# Reading the interface between a minibinder and a DUF892 family protein

An arginine stands out on this target's binding site, a positive charge beside helical stretches rich in leucine, alanine and methionine. The target is a DUF892 family protein from Micrococcaceae, and its partner is a 94-residue minibinder. All structures and outcomes here are predicted by computation, and none has been measured.

Target sequence: MSTSDATGTPKDHVPQLLDRHELQDYLNHHLLGSRSGVRMFRTAADTWRGTPYEQRFKDLTAQVSEMQDRLIALIDRLGLHRSPLHAMAGLAAAVAGRFNPVNLTRSKTQGMTQVELDILQGALQGQMGMWQALAELATLAPEGGLDRAEMEANHERTRELQDAVRRISDETLGTRFLR

Starting binder: SILDELLNVRKELGDTDEKYEEILKGLAAVSDDMYAKFKRFGEEYGESEEDWEKFFKDFMKAAAKAARTLYKEYGKTKEEIVQIFQGLVNIYLN

In silico complex, binder last:
């Protein structure tokens, strides 16, 4: 038996089918994470209350919420079950195996720490990874119901949101690290 | 009976440490709040009662196993461990 399941038959010659159970679990993991992300951005707007950055984080919150809605719509369109609660057991298990950032440091009088801003960018990077993986799956399994152009557009949209956070981080670095 | 489920985890692990038992009692003592959040979230997303109750039980069992590691390997107190798992539920399900 060959270690290549496509030896002698190219993969595009044999229909490639999505593992719907694995895809459902993957998307629900990101759906759960997306809710945490929306909450983090909303909290950031509150932290920056009274500064010009409050409105920028309110706008980011609305746009991150729109990306969550797109994920929900995709799960529904694929006929998959929404069960983000299923992912909670895995998160509990992961706490023992690696760092979990459930205790973020905040200062309401100083805006956000640099670590908090880095965490927001990381959350968006995770969502970009999901959209990129879905774009590639659209090519690998063209009959699976994923539209590559749509997934790439969602990836690019998420990248723009990450850039917006990065710009806020850049603009405010001096207030945290310079005298 | 969530406590019974957690004590079963302790039995399955073969762990007789009395402080670990106290930690599991601590998790059980706050479980009603976490259950309410699983219920509210599950109802919002259209999960059946059977499903979100199962997912809650699975979470608590996983928390019990992770709590043992947090206690024995990372030296966390009961209060710290309980706060970690309440924090997870608040961050993801609130």
């Amino acid at each position: 038996m060959s270690t290549s399941d496509a030896t002698g038959t190219p993969k595009d010659h044999v229909p490639q089918l999505l593992d719907r159970h694995e895809l459902q679990d993957y998307l629900n993991h990101h759906l759960l994470g997306s809710r945490s992300g929306v909450r983090m951005f909303r909290t950031a707007a509150d932290t920056w209350r009274g500064t010009p950055y409050e409105q920028r984080f309110k706008d980011l919150t609305a746009q991150v919420s729109e990306m969550q809605d797109r994920l929900i719509a995709l799960i529904d369109r694929l006929g998959l079950h929404r069960s983000p609660l299923h992912a909670m057991a895995g998160l509990a298990a992961a706490v023992a195996g690696r760092f979990n950032p459930v205790n973020l440091t905040r200062s309401k009088t100083q805006g956000m720490t640099q670590v908090e801003l880095d965490i927001l960018q990381g959350a968006l990077q995770g969502q970009m990874g999901m959209w990129q993986a879905l774009a590639e799956l659209a090519t690998l399994a063209p009959e699976g119901g994923l539209d590559r152009a749509e997934m790439e557009a969602n990836h690019e949209r998420t990248r723009e949101l990450q850039d917006a956070v990065r710009r806020i981080s850049d603009e405010t670095l001096g207030t945290r690290f310079l005298r | 009976s969530i406590l019974d489920e957690l004590l079963n985890v302790r039995k399955e692990l073969g762990d007789t440490d009395e402080k670990y038992e106290e930690i599991l009692k601590g998790l059980a003592a706050v479980s009603d709040d976490m259950y309410a959040k699983f219920k509210r979230f599950g109802e919002e997303y259209g999960e059946s009662e059977e499903d979100w109750e199962k997912f809650f039980k699975d979470f608590m069992k996983a928390a019990a196993k992770a709590a043992r590691t947090l206690y024995k390997e990372y030296g966390k107190t009961k209060e710290e461990i309980v706060q970690i798992f309440q924090g997870l539920v608040n961050i993801y399900l609130n």

The arginine is target R35, which forms a salt bridge with binder E44. Binder helices 2, 3 and 4 cover the nonpolar surface nearby, including target L85, M88 and A92. Each variant is compared with the template, meaning the best design so far.

## F38K

What happens when lysine replaces F38 in binder helix 2?

Result: Computed binding goes down, and the template stands. The phenylalanine rests against target L85 and M88, whereas the lysine variant cannot be placed reliably. A charged group is probably a poor substitute for a ring beside these nonpolar side chains.

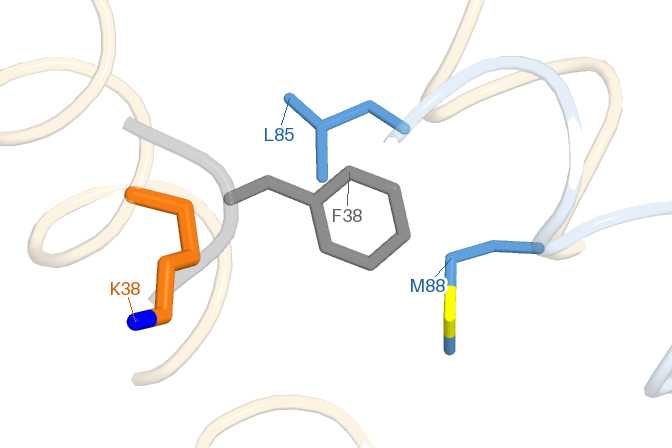
F38K laid onto the template's pose near target L85 and M88, with the old side chain gray, the new one orange and target residues blue. These views use one predicted model apiece and draw its polar contacts as dashes; the text goes by what most predictions agree on, which may be fewer bonds.

## F41M

How does a flexible methionine compare with the ring of binder F41?

Result: The modelled interaction is about as strong as before, so the edit is not kept. Methionine preserves the ring's contacts with target R35, P84 and L85 and also reaches L32. Contacts appear elsewhere too, including a hydrogen bond from binder E47 to target S83, without a net benefit. This position seems not to require an aromatic residue.

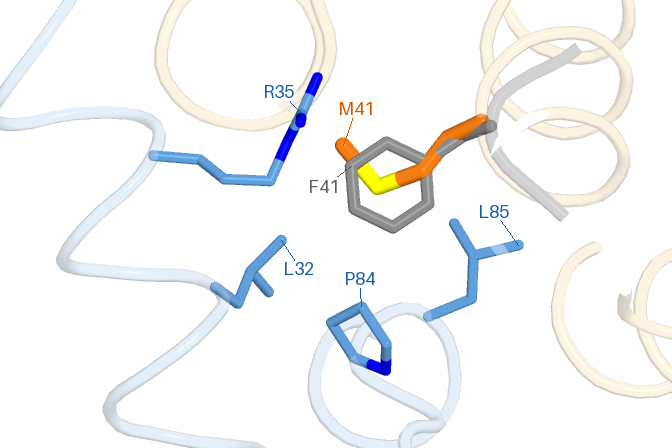
F41M with target L32, R35, P84 and L85.

## F38I

What does isoleucine, nonpolar and branched, do at binder position 38?

Result: It weakens the modelled interaction and is dropped. Where phenylalanine lay against target L85 and M88, no dependable arrangement emerges for isoleucine. Nonpolar character alone appears insufficient, which suggests that the ring's size or flat shape matters.

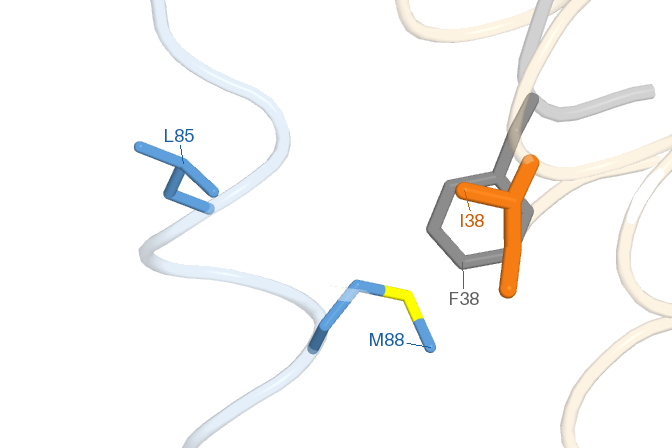
F38I beside target L85 and M88.

## Y74F

What follows from removing the hydroxyl of Y74 in binder helix 3?

Result: Computed binding holds about level, and the template is unchanged. Tyrosine only grazes target A96, while phenylalanine leans on target R98. Exchanging these peripheral contacts seems to matter little.

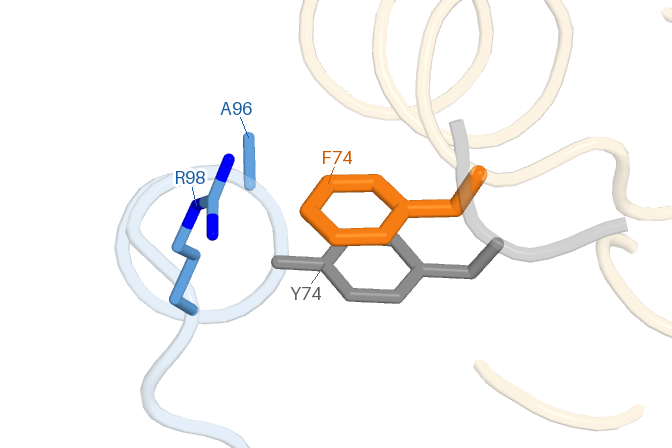
Y74F with target A96 and R98.

## I91F

How does the design respond to an aromatic ring in place of I91 in binder helix 4?

Result: Computed binding goes up, and I91F enters the template. Isoleucine touched target V102. Phenylalanine instead sits against target S36, and its backbone forms hydrogen bonds to target S36 and R39. Binder Y92 gives up its own contact with that serine, while binder F41 reaches target L32. The larger side chain may seat this end of the helix more favorably.

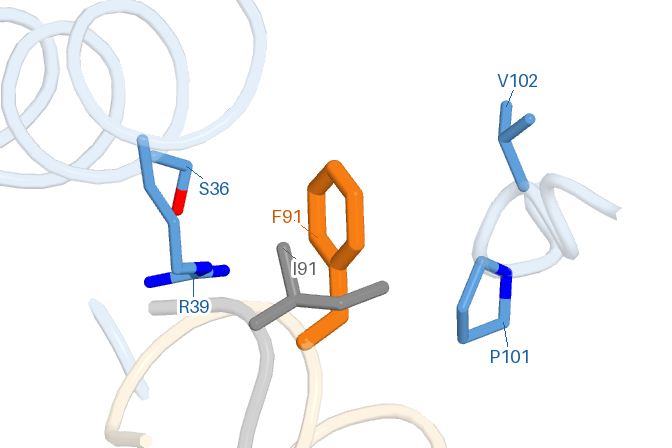
I91F among target S36, R39, P101 and V102.

## V89E

Binder V89 makes only glancing contact with target M88. What happens if it becomes glutamate?

Result: The modelled interaction gets much weaker, so valine stays. The variant has no trustworthy placement from which to read new contacts. A plausible explanation is the cost of taking a carboxylate out of water and holding it near a nonpolar surface.

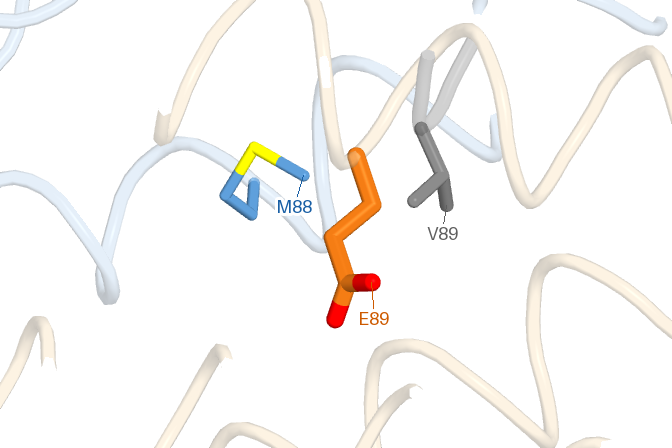
V89E next to target M88.

## L93F

What is the effect of enlarging binder L93, at the end of helix 4, to phenylalanine?

Result: Computed binding falls sharply, and the edit is discarded. Leucine fits against target L85 and M88, but with phenylalanine the binding geometry is uncertain. The ring may be too bulky or rigid for this space.

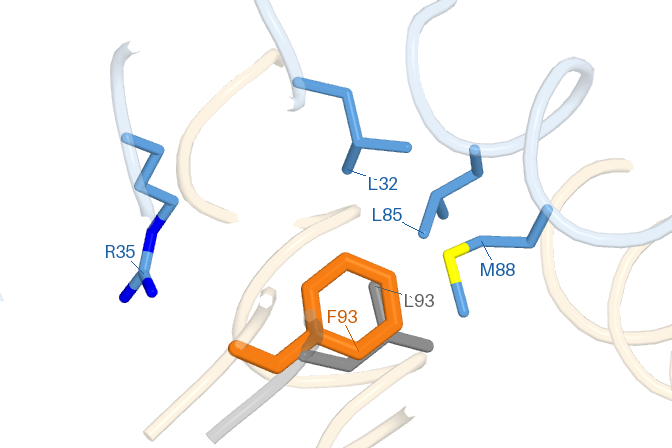
L93F with target L32, R35, L85 and M88.

## F55H

How does histidine, a smaller and more polar ring, fare in place of F55 in binder helix 3?

Result: The modelled interaction gets stronger, and F55H joins I91F in the template. Histidine keeps the contacts with target L85 and H86 and lets go of S83, while E47 in the binder's loop gains contact with target P84. With a target serine and histidine close by, this spot may suit a smaller, more polar residue.

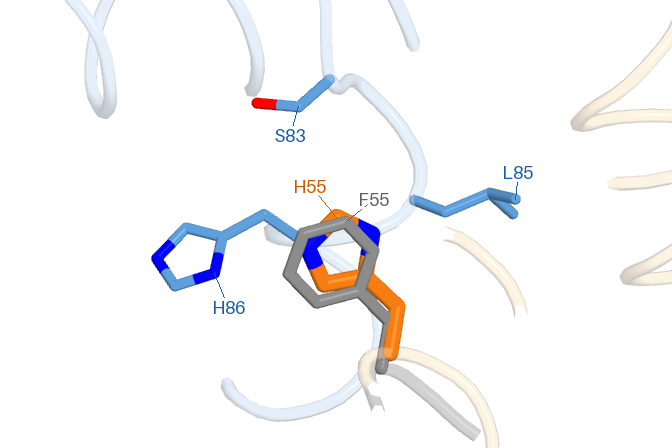
F55H beside target S83, L85 and H86.

## F38R

Arginine ends in a flat, charged group. How does it do in place of binder F38?

Result: Computed binding drops steeply, and F38 remains. The variant yields no reliable pose to compare with the ring's fit against target L85 and M88. Taken with lysine and isoleucine, it suggests that this patch prefers an uncharged aromatic side chain.

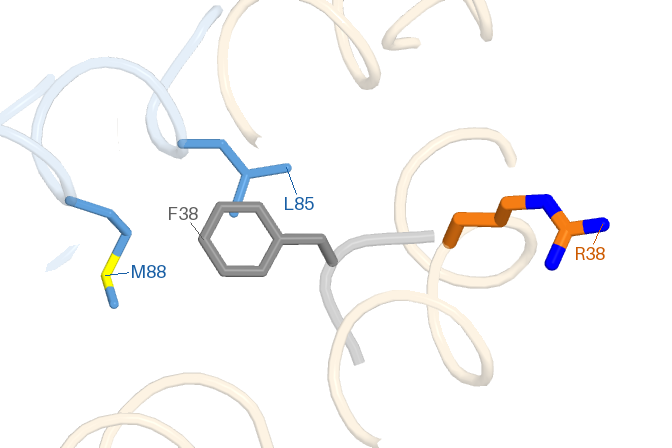
F38R laid onto the template's pose, with target L85 and M88.

## L88W

What happens when tryptophan replaces L88 in binder helix 4?

Result: The modelled interaction gets weaker, so leucine is retained. Leucine lies against target L91 and A92, and tryptophan keeps the former but trades the alanine for target V95. A hydrogen bond between binder Y45 and target Q68 also disappears, though it need not be the cause. The broad indole probably fits less closely against the target helix.

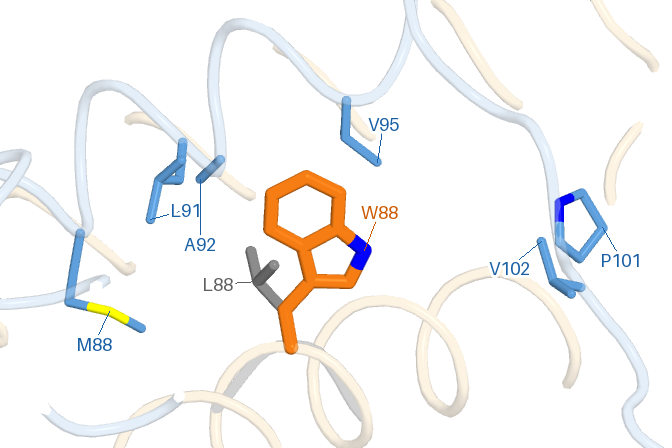
L88W among target M88, L91, A92, V95, P101 and V102.

## Y45F

Y45 in binder helix 2 forms a hydrogen bond with target Q68. What does removing its hydroxyl do?

Result: Computed binding rises, and Y45F is carried forward. The hydrogen bond is gone, but the ring still meets target L31, R35 and P84. The bond may not have repaid the cost of stripping water from the hydroxyl, leaving the ring as the useful part.

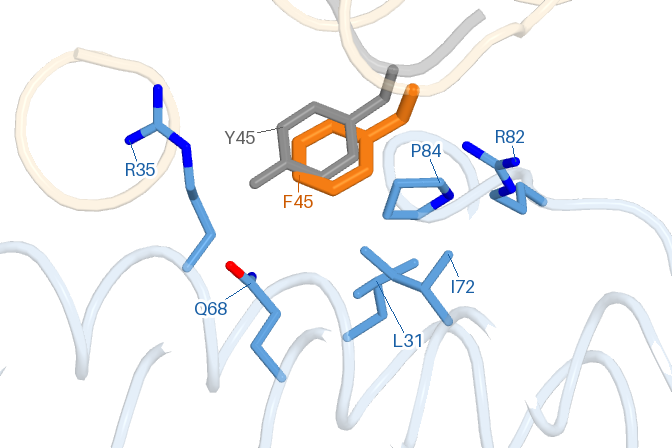
Y45F with target L31, R35, Q68, I72, R82 and P84.

## L93F on the updated template

With H55 and F45 now in the binder, how does phenylalanine fare at its position 93?

Result: Once again the modelled interaction is far weaker, and leucine stays. This time the ring can be placed, keeping leucine's contacts with target L85 and M88 and adding L32. However, the backbone of binder N94 loses its hydrogen bond to target R35. The extra bulk may displace the binder's tail, so touching more of the target need not mean fitting it better.

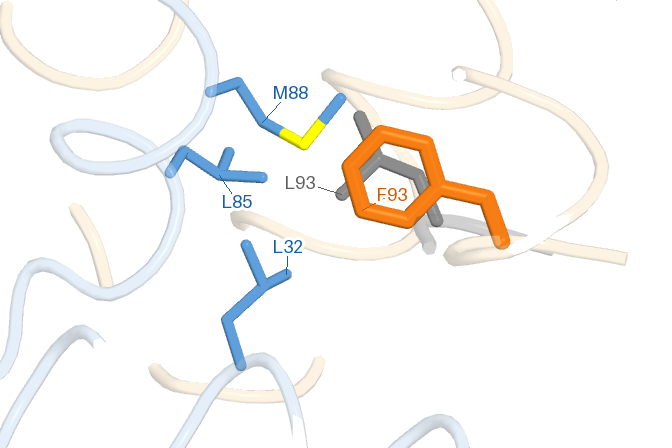
L93F beside target L32, L85 and M88.

## F41V and Y74K

What happens when binder F41 shrinks to valine and binder Y74 becomes lysine in the same variant?

Result: Computed binding goes up, and both edits pass into the template. Valine stays against target R35 and L85 but no longer reaches L32 or P84. Lysine forms a hydrogen bond to the backbone of target A96, where tyrosine had only brushed A96 and G97. The backbones of binder Y92 and L93 also gain hydrogen bonds to target R35, perhaps because the smaller valine gives the arginine room. Neither edit is tried alone, so the credit belongs to the pair.

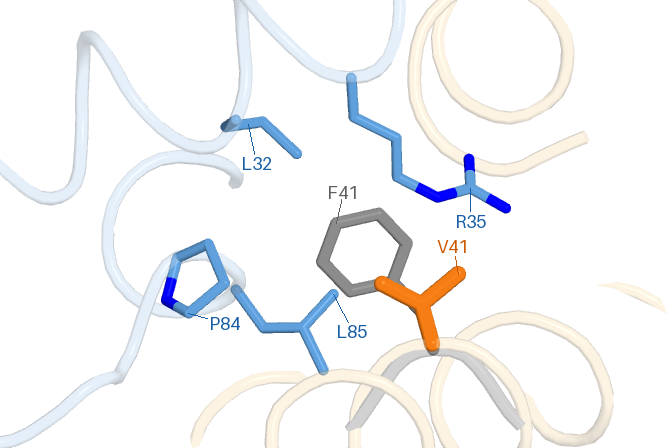
F41V with target L32, R35, P84 and L85.

## F45K

How does the design respond to lysine at binder position 45?

Result: There is a large fall in computed binding, and the template keeps F45. The ring's contacts with target L31, R35 and P84 give way to a positive charge close to that arginine. Binder E44 also stops nestling against target R35. Repulsion and the loss of nonpolar contact probably both contribute.

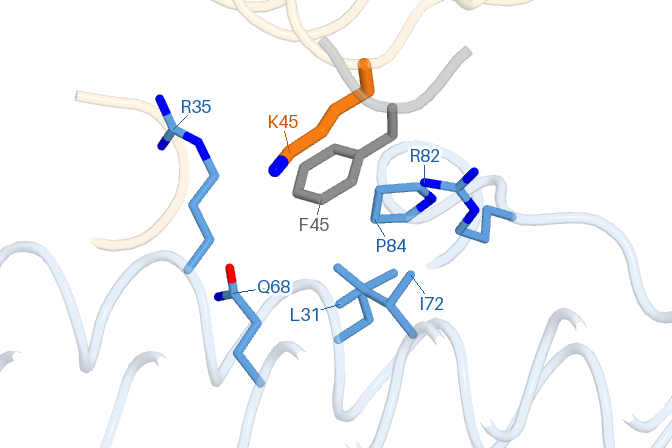
F45K among target L31, R35, Q68, I72, R82 and P84.

## H55S

What does a small serine do in place of binder H55?

Result: The modelled interaction is essentially unchanged, so histidine stays. Serine touches target L85 but loses H86. Elsewhere, hydrogen bonds form from the backbone of binder F45 to target R82 and from binder D51 to target H81, and these may offset the loss. A ring appears optional here.

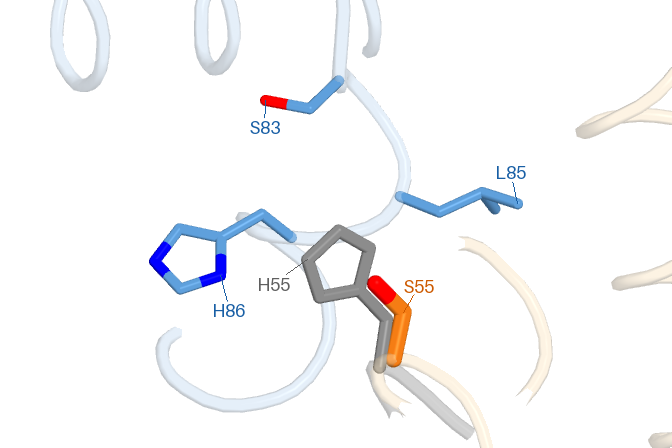
H55S beside target S83, L85 and H86.

## E44S and Y92W

What is the combined effect of serine for binder E44 and tryptophan for binder Y92?

Result: Computed binding goes down, and neither edit is kept. Glutamate lay along target R35 in a salt bridge, whereas serine makes no lasting contact. Tryptophan retains tyrosine's contacts with target L32, G33, M88 and L91, as well as its backbone hydrogen bond to R35, and adds target S36. Meanwhile, binder F91 stops resting on target S36 and M40. The lost charge pair, crowding by tryptophan, or both could be responsible.

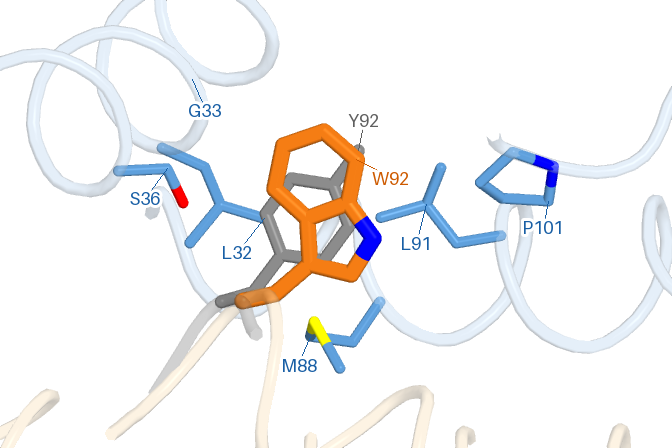
Y92W with target L32, G33, S36, M88, L91 and P101.

## F85I

How does isoleucine compare with F85 in binder helix 4?

Result: Computed binding stays about the same, and the template stands. Phenylalanine covers target A92 and V95, while isoleucine merely skims the valine. The contacts do not explain why this loss is tolerated.

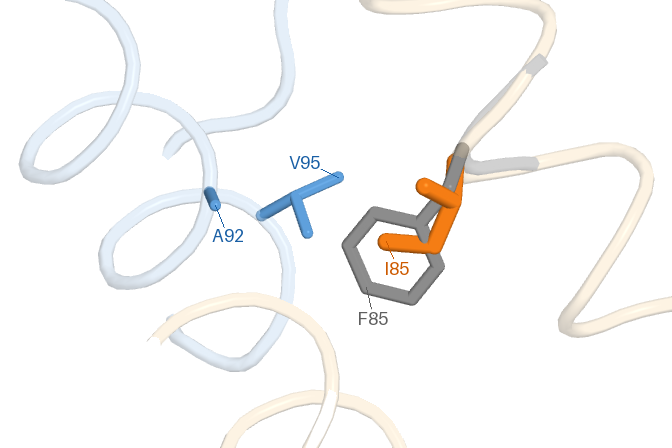
F85I next to target A92 and V95.

## The best design

The best design overall carries F41V, Y45F, F55H, Y74K and I91F. Its modelled interaction is far stronger than that of the starting binder, and its interface is predicted with confidence.

Final binder: SILDELLNVRKELGDTDEKYEEILKGLAAVSDDMYAKFKRVGEEFGESEEDWEKHFKDFMKAAAKAARTLYKEKGKTKEEIVQIFQGLVNFYLN

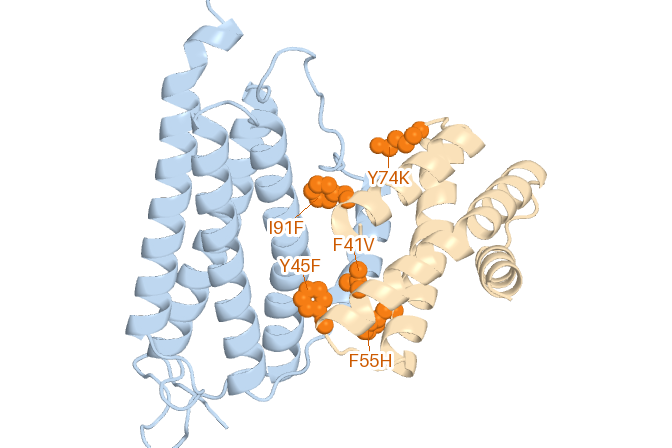
The whole final complex, with the target pale blue, the binder pale orange and side chains that differ from the start as orange spheres.

## What this target wants from a binder

The predictions favor closely fitted nonpolar side chains around target L85 and M88: phenylalanine at binder position 38 and leucine at 93. Further along that target helix, they prefer leucine to tryptophan at binder position 88. Binder F59, A62, T69 and L70 also line this surface, though no variant tests them.

Around target R35, the favored arrangement has phenylalanine at binder position 45, a salt bridge from binder E44, and backbone hydrogen bonds from binder residues 92 to 94. Phenylalanine is also favored at binder position 91, against target S36, M40 and V102. The case for keeping binder E44 and Y92 rests on a joint edit, as does the case for V41 and K74. Binder position 55 does well with histidine or serine, and position 85 accepts phenylalanine or isoleucine.

The predictions argue against lysine, arginine or isoleucine at binder position 38, glutamate at 89, and bulky rings at 88 and 93. They also disfavor lysine at binder position 45, although binder R40 lies near target R35 in the best design, so the cost of a like charge seems to depend on where it sits and what it replaces.